User: The target is a DUF1654 domain-containing protein from Pseudomonas.

Target sequence: MRTSPSFSTTPPHTYERIGHRLRDLVSAPKAQRLQCVTVRRLKEEDPADWRRVINEIAGTAGVKVEDLGNEAYRIAWSDYCDY

Starting antibody Fv, numbered sequentially along each chain: VH: QVQLVQSGAEVKKPGSSVKVSCKASGGTSYLGIVSWVRQAPGQGLEWMGWIDAYDGNTNYAQKFQGRVIITADESSNTAYMELNSLKSEDTAVYYCAKPSERFVTEYIFGRGVPLDIWGQGTMVTVSS VL: DIVLTQTPLSLPVSLGDQASISCRSSQSLLHSNGNTYLHWYLQKPGQSPKLLIYKASNRFSGVPDRFSGSGSGTDFTLKISRVEAEDLGVYFCSQNLVGSPVTFGAGTKLELK

Backbone model:
């Protein structure tokens, strides 16, 4: 288990890092076959940035987001991806 | 807001190389995907290639394959385009460009991302 | 490579005119996901290009509503309902359909008569 270096530190560029991580999850073969993925905020990811990314996805036509609680979401897309 | 600042103008001799830098600053200051586009005097736009700064993957236009090297240094938020074996027809303004964070959804779902942030351009003149 | 053909290459106008610029693609830019990967840029003299329209018809933030984009598949149009002096410059269409190199049209110069 990785320990955070301090109380207030989140890595720089957390918004963009969340984007990269979600791209990796969405592009995985299983997720592409199922057209959905379940994701959860990582401890080191800034909660505000996490909400920003999730809100952007949820506001996108062709993508559905279901809140599963505990900062976890099911993201589903029908033919939305270019992968 | 993120800004892209490019290195200054260069005058080069044929057969030499040029390396143009493109630094992201302001806002969240993240490179992401960076494209390089050039424009010869009085001509249109020509895409050269891109790099995904996250994983280092590149894609080059066929015309430049073997002559162009695009790299990124995440620690300095700087992308570089190196063009080798310069010829007089390589005289152009060289731009870097990237999508802003407003296109994060397009990035996540593998869609083609439009370029809404452009550097100021770097004039490269190749003459003997 | 996907070839984008713009017409006209030069479009002389008077201020207040309606302007229409065409971009035709050598192959469909419609992805199976329903999105069309055609974008429009304006480059004013001495400036970097700036994004006007993305995914065929979406006006980018801060772009006046006199600009509109339309079309699908292979045929696309950018319209300016009433040309203003700040609209003068060169308009480029561009495609970035996944699986193909990015390409640009040759440009359409919008200029005063």
């Amino acid at each position: 288990m990785r320990t955070s270096p301090s109380f207030s530190t989140t890595p720089p560029h957390t918004y963009e890092r969340i984007g990269h991580r979600l791209r990796d999850l969405v592009s995985a073969p299983k997720a592409q076959r199922l057209q959905c993925v379940t994701v959860r905020r990582l401890k080191e990811e800034d909660p505000a940035d996490w909400r920003r990314v999730i809100n952007e996805i949820a506001g996108t036509a062709g993508v559905k987001v279901e809140d599963l609680g505990n900062e976890a979401y099911r993201i589903a897309w029908s033919d939305y991806c270019d992968y | 807001q993120v800004q892209l600042v490019q290195s200054g103008a260069e005058v080069k001799k044929p057969g030499s190389s040029v390396k143009v830098s493109c630094k992201a600053s302001g806002g969240t200051s993240y490179l992401g995907i960076v494209s390089w586009v050039r424009q010869a005097p009085g001509q249109g736009l020509e895409w050269m290639g891109w790099i995904d700064a996250y994983d280092g993957n590149t894609n080059y236009a066929q015309k430049f394959q073997g002559r162009v090297i695009i790299t990124a240094d995440e620690s300095s938020n700087t992308a570089y385009m190196e063009l080798n074996s310069l010829k007089s027809e390589d005289t152009a303004v060289y731009y870097c460009a990237k999508p802003s964070e407003r296109f994060v959804t397009e990035y996540i779902f593998g869609r083609g991302v439009p370029l809404d942030i452009w550097g100021q351009g770097t004039m490269v003149t190749v003459s003997s | 490579d996907i070839v984008l053909t713009q017409t006209p290459l030069s479009l002389p106008v008077s201020l207040g005119d309606q302007a229409s610029i065409s971009c035709r693609s050598s192959q469909s830019l419609l992805h199976s996901n329903g999105n069309t990967y055609l974008h429009w840029y304006l480059q004013k003299p001495g400036q970097s290009p700036k994004l006007l329209i993305y995914k065929a018809s979406n006006r980018f933030s801060g772009v006046p509503d006199r600009f509109s984009g339309s079309g699908s598949g292979t045929d696309f149009t950018l319209k300016i309902s009433r040309v203003e002096a700040e609209d003068l410059g060169v308009y480029f269409c561009s495609q970035n359909l996944v699986g193909s190199p990015v390409t640009f049209g040759a440009g359409t110069k919008l200029e005063l008569k």

Reply: Every structure and every effect on binding described here is a computed prediction, with none measured by experiment.

User: What happens with VH F109→R?

Reply: VH F109, in CDR-H3, rests against target V26, I57, V63, I75 and W77. Predicted affinity falls sharply with arginine, so the starting design stays. The mutant has no reliable pose on the target, probably because this hydrophobic patch offers nothing to compensate a buried charge.

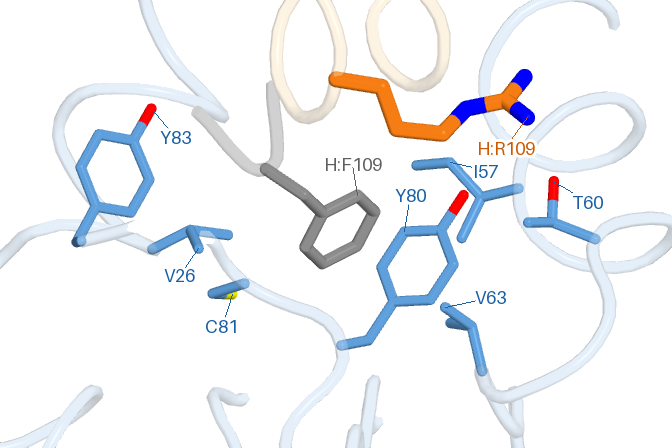
VH F109→R laid onto the earlier pose near target V26, I57 and V63, with the old side chain gray, the new one orange and target residues blue. These views use one predicted model apiece and draw its polar contacts as dashes; the description keeps to bonds found in a majority of the models.

User: And VH Y107→A, in the same loop?

Reply: The tyrosine lies against target G19, H20 and R23, with a hydrogen bond to H20 and another from its backbone to R23. The modelled interaction gets stronger, making this the best design so far. Alanine keeps only the backbone bond, but VH Y30 gains contact with target R17, and VH V104 with target E16. Removing the ring may let other residues settle closer to this target helix.

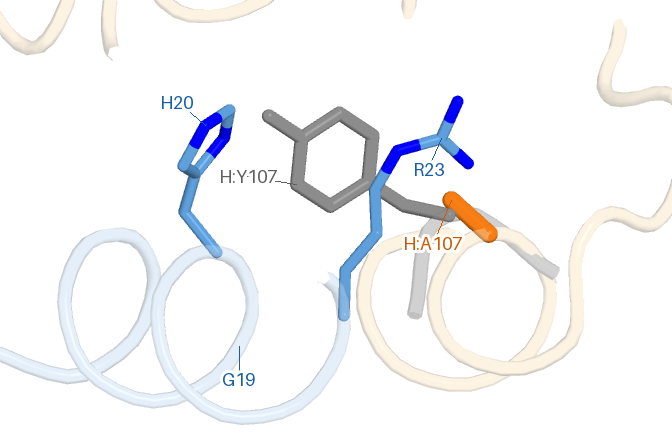
VH Y107→A beside target G19, H20 and R23.

User: With that alanine in place, what does VH E101→G do?

Reply: This CDR-H3 glutamate touches target Y15 and E16 and forms a salt bridge with target R52. Computed binding drops steeply, and the mutation is discarded. No dependable pose emerges. Glycine cannot pair with the arginine and may also loosen the loop, and either could account for the loss.

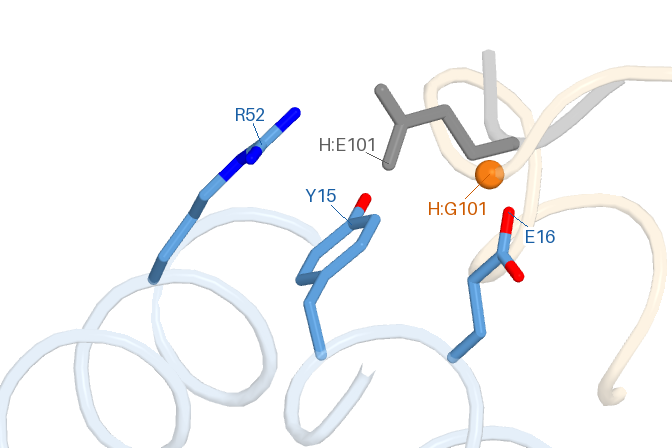
VH E101→G with target Y15, E16 and R52.

User: How does VH Y30→N/K98→D/F109→K compare with the best design so far?

Reply: VH Y30, in CDR-H1, contacts target E16 and R17, while VH K98, at the base of CDR-H3, forms a salt bridge with target E16. VH F109 covers its hydrophobic patch, here including target C81. The combination is predicted to destabilize the complex severely and is not kept. Its placement on the target is uncertain. Losing a ring, turning an attraction into a repulsion and burying a lysine are all plausible costs, but they cannot be separated.

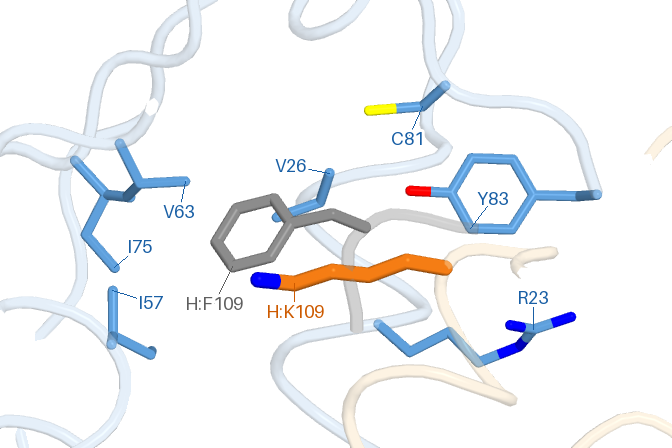
VH F109→K laid onto the earlier pose, near target V26, I57, V63 and I75.

User: What about VH F109→L alone?

Reply: The ring being replaced spans target V26, I57, V63, I75, W77 and C81. Leucine is expected to hurt a great deal, so phenylalanine stays. The mutant finds no convincing pose. Leucine is hydrophobic but smaller, which suggests that this version of the loop depends on the broad reach of the ring.

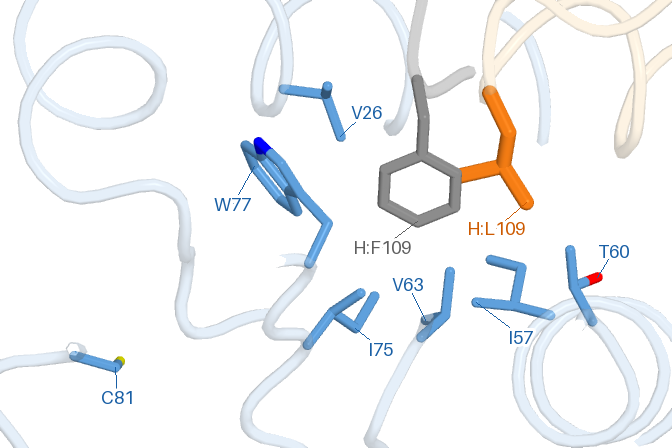
VH F109→L among target V26, I57, V63, I75 and W77.

User: Further along CDR-H3, what comes of VH R111→I?

Reply: The arginine makes a hydrogen bond to the backbone of target A61. The modelled interaction gets weaker, and the mutation is left behind. Isoleucine only grazes target R23. Its short, nonpolar side chain cannot donate a hydrogen bond, so it likely gives up a useful tether for little packing in return.

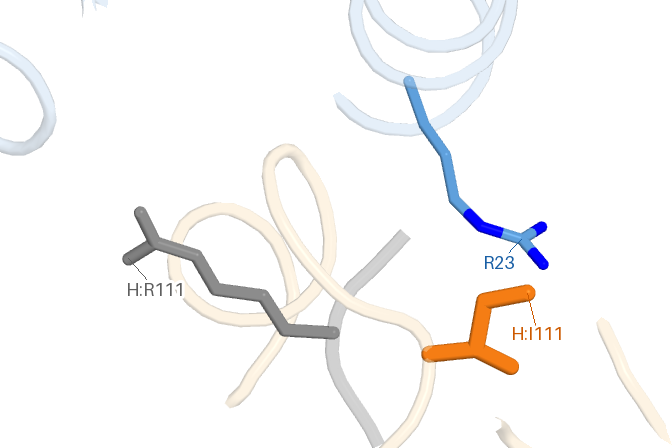
VH R111→I near target R23, with the old binder laid onto the new pose.

User: How does VH F109→E fare?

Reply: Again the phenylalanine starts out against the patch around target V26, I57 and W77. Computed binding goes far down, leaving the best design so far unchanged. There is no trustworthy pose. Since a negative charge does as badly as a positive one, the likely problem is stripping water from a charged group of either sign.

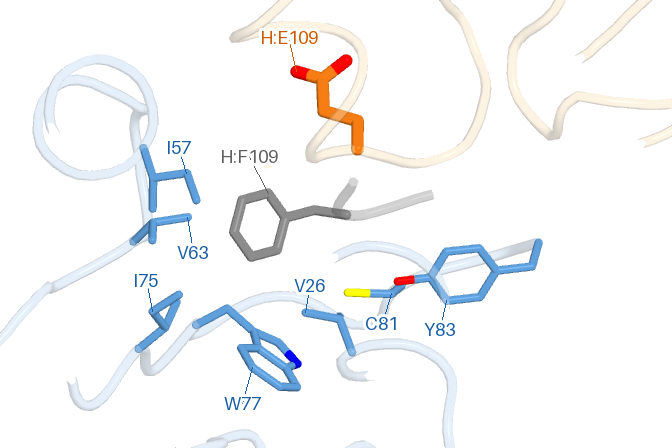
VH F109→E laid onto the earlier pose, near target V26, I57, V63 and W77.

User: And VH F109→P?

Reply: This removes the same ring from the same hydrophobic target residues. Predicted affinity falls heavily, and proline is not adopted. The mutant cannot be placed with confidence. Proline has little reach and restricts the backbone, so it may both leave the patch uncovered and distort the tip of the loop.

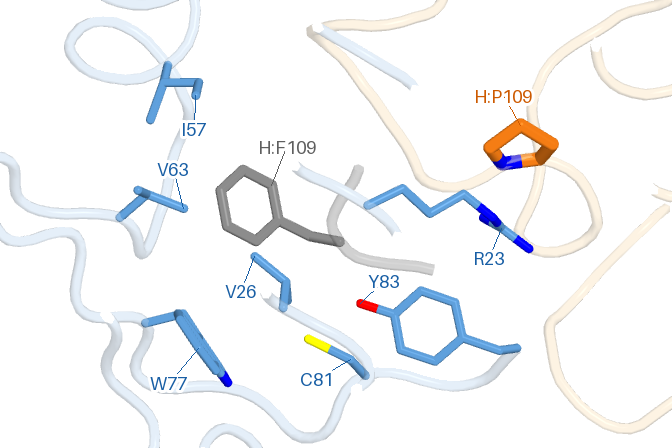
VH F109→P laid onto the earlier pose, near target V26, I57, V63 and W77.

User: What is predicted for VH V104→F/A107→Y/G110→L?

Reply: All are in CDR-H3. VH V104 touches target Y15 and E16, VH A107 bonds through its backbone to target R23, and VH G110 only skims target D82 and Y83. Together the mutations are predicted to stabilize the complex, and this becomes the best design so far.

The binder shifts on the target. VH F104 covers target Y15, E16 and G19, while VH Y107 regains its hydrogen bond to target H20 and lies against H20 and R23. VH L110 meets target R23, V26 and S27, and VH T105 gains a hydrogen bond to target T60. Some contacts go, including VH Y30 with target R17, VH D52 with target H20 and VH E101 with target E16. Broader packing along the helix probably outweighs these losses, though this mutant alone cannot assign the credit.

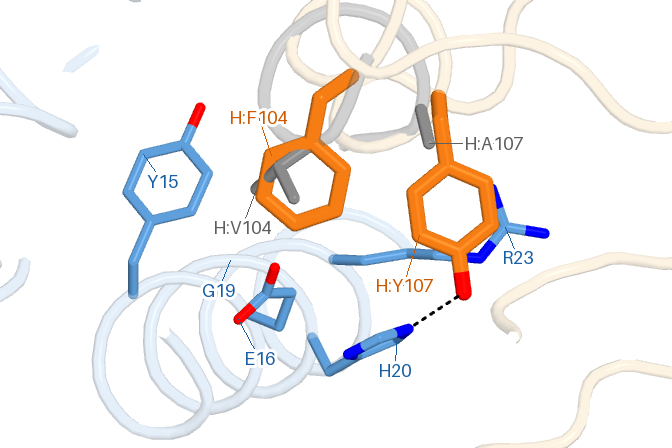
VH V104→F and A107→Y beside target Y15, E16, G19, H20 and R23.

User: Starting from there, what about VH T28→I/F104→Y/R111→K?

Reply: VH T28, in CDR-H1, has no lasting contact with the target in this design. VH F104 sits on target Y15, E16 and G19, and VH R111 bonds to the backbone of target A61. The modelled interaction gets much weaker, so none of these is carried forward. No reliable pose remains. The added hydroxyl might crowd the helix, or lysine might miss the backbone bond, but the cause is unresolved.

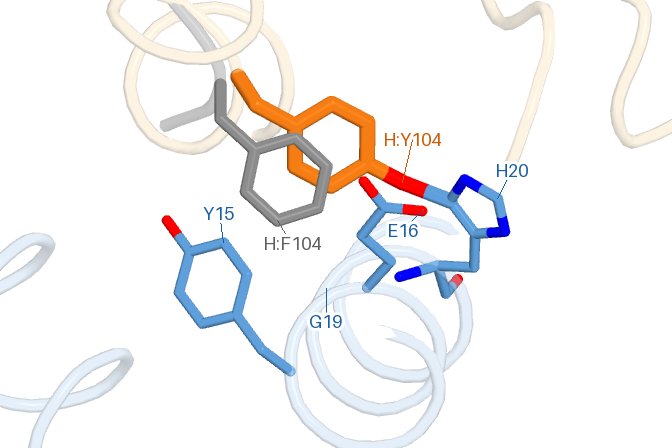
VH F104→Y with target Y15, E16, G19 and H20.

User: What if the only mutation is VH F104→V?

Reply: That takes the ring off target Y15, E16 and G19 and restores the original residue. Computed binding goes down sharply, and phenylalanine is retained. Valine reaches only target Y15. Although VH Y107 picks up target G19, VH T105 loses its bond to target T60, VH L110 its contact with target V26, and VH R111 its bond to target A61. This isolates the importance of VH F104 in the present design, where it seems to seat the whole loop, perhaps by fitting the space that target G19 leaves on the helix.

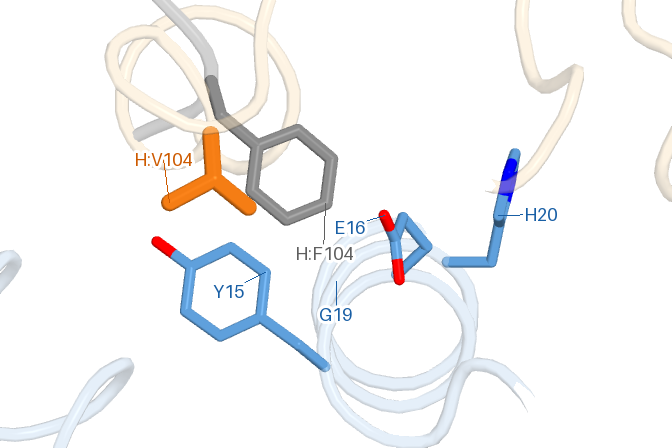
VH F104→V with target Y15, E16, G19 and H20.

User: What does VH F109→N do in the best design so far?

Reply: The phenylalanine here contacts target V26, I57, V63, I75 and W77. Asparagine is expected to hurt badly and is set aside. The pose becomes uncertain, probably because a short, polar amide finds few hydrogen-bond partners on this greasy surface, even without a charge.

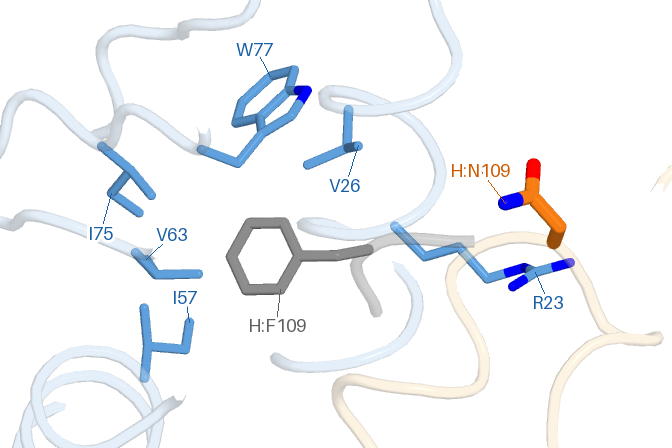
VH F109→N laid onto the earlier pose, near target V26, I57, V63 and W77.

User: And next door, VH I108→R?

Reply: The isoleucine nestles against target G19 and L22. Predicted affinity falls a long way, so isoleucine stays. The mutant has no dependable pose. A long, charged side chain likely fits poorly in this nonpolar spot, and nearby target R23 may repel it.

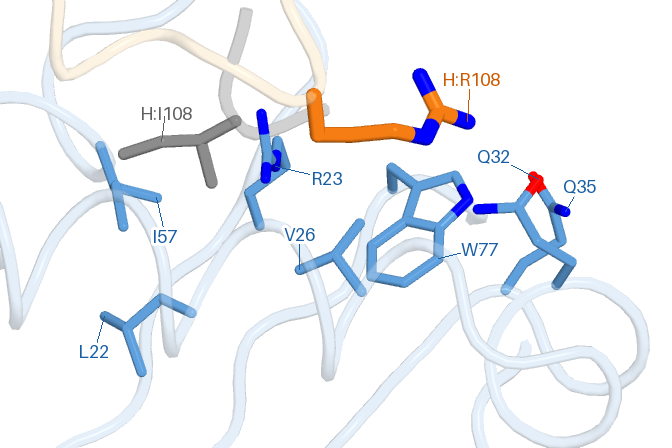
VH I108→R near target L22, R23, V26 and I57.

User: What about VH F109→L in the current loop?

Reply: The ring again starts on target V26, I57, V63, I75 and W77, now with VH F104, Y107 and L110 around it. Computed binding goes up, and this is the new best design so far. Leucine holds onto only target W77, while VH I108 gains target I57.

The same mutation was strongly unfavorable earlier, so its surroundings matter. With more packing supplied by the rest of the loop, a smaller hydrophobic residue may suffice and let its neighbor move in. The contacts alone do not fully explain the gain.

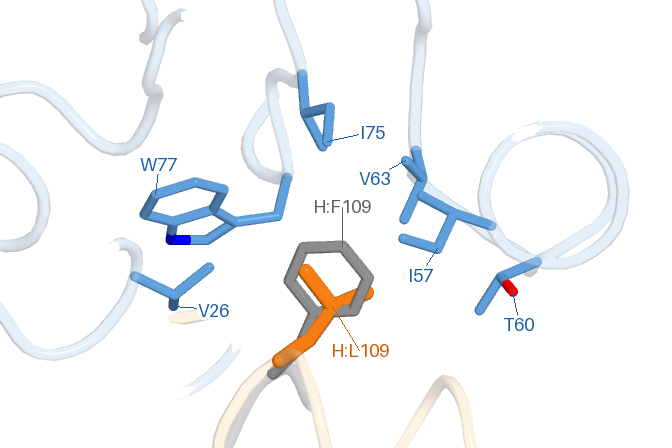
VH F109→L among target V26, I57, V63, I75 and W77.

User: From that design, how does VH L109→Q turn out?

Reply: The leucine leans on target W77. Glutamine is predicted to destabilize the complex greatly, and leucine is kept. No convincing pose is found. The two side chains are similar in size, which points to polarity as the problem.

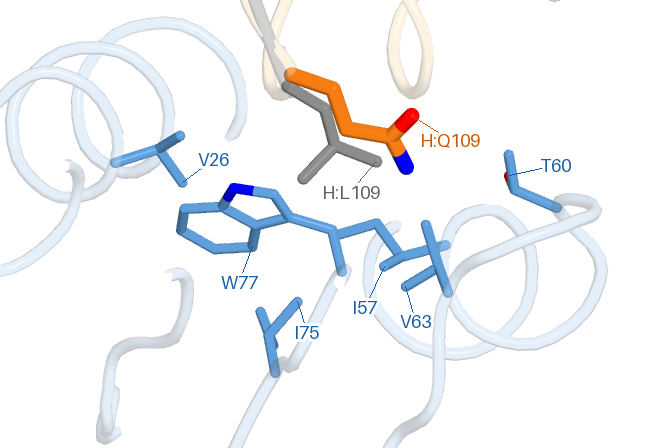
VH L109→Q among target V26, I57, V63, I75 and W77.

User: What happens with VH S29→Y/Y54→H/T105→W?

Reply: VH S29, in CDR-H1, just brushes target E16, and VH Y54, in CDR-H2, rests on target H20. VH T105 touches target E56 and I57 and hydrogen-bonds to target T60. The modelled interaction gets far weaker, and the mutant is dropped.

The binder changes position. VH Y29 still scarcely reaches target E16, while VH H54 contacts and hydrogen-bonds to target R23. VH W105 spreads over target G19, L22, V53, E56 and I57, bonding to E56 instead of T60. Meanwhile VH E101 moves away from the like charge of target E16 but loses its salt bridge with target R52, and VH F104 loses target E16. The bulky tryptophan may push the loop out of place, though no single mutation can be blamed.

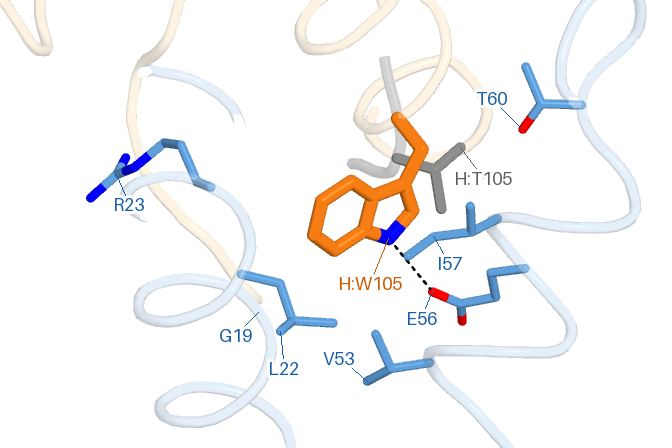
VH T105→W with target G19, L22, V53, E56, I57 and T60.

User: Which design is best overall?

Reply: It is the one carrying VH V104→F/F109→L/G110→L, with VH Y107 restored and VL unchanged. Its predicted affinity is far above that of the starting design, and its interface is modelled with confidence.

Final design: VH: QVQLVQSGAEVKKPGSSVKVSCKASGGTSYLGIVSWVRQAPGQGLEWMGWIDAYDGNTNYAQKFQGRVIITADESSNTAYMELNSLKSEDTAVYYCAKPSERFFTEYILLRGVPLDIWGQGTMVTVSS VL: DIVLTQTPLSLPVSLGDQASISCRSSQSLLHSNGNTYLHWYLQKPGQSPKLLIYKASNRFSGVPDRFSGSGSGTDFTLKISRVEAEDLGVYFCSQNLVGSPVTFGAGTKLELK

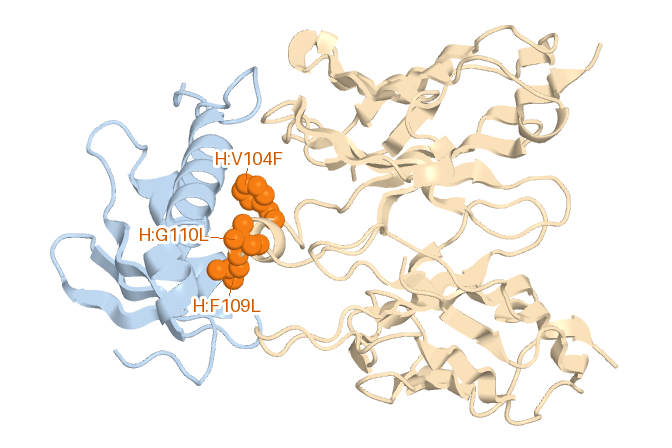
The whole final complex, with the target pale blue, the binder pale orange and side chains that differ from the start as orange spheres.

User: What does this target want from a binder?

Reply: The predictions favor a largely hydrophobic CDR-H3 laid along the target's helices. That means phenylalanine at VH 104 over target Y15, E16 and G19, isoleucine at VH 108 against target L22 and I57, and a hydrophobic residue at VH 109 on target W77. Whether leucine or phenylalanine suits VH 109 depends on the rest of the loop. VH L110 adds packing around target V26, though its own contribution is not isolated.

The favored polar contacts are VH E101 with target R52, VH T105 with target T60, and VH R111 with the backbone of target A61. VH 107 keeps its backbone bond to target R23 as either alanine or tyrosine. Outside CDR-H3, VH Y30 and Y54 rest on target H13 and H20.

The predictions argue against charged or polar side chains or proline at VH 109, arginine at VH 108, glycine at VH 101, isoleucine at VH 111, and shrinking VH 104 once the loop is built around its ring.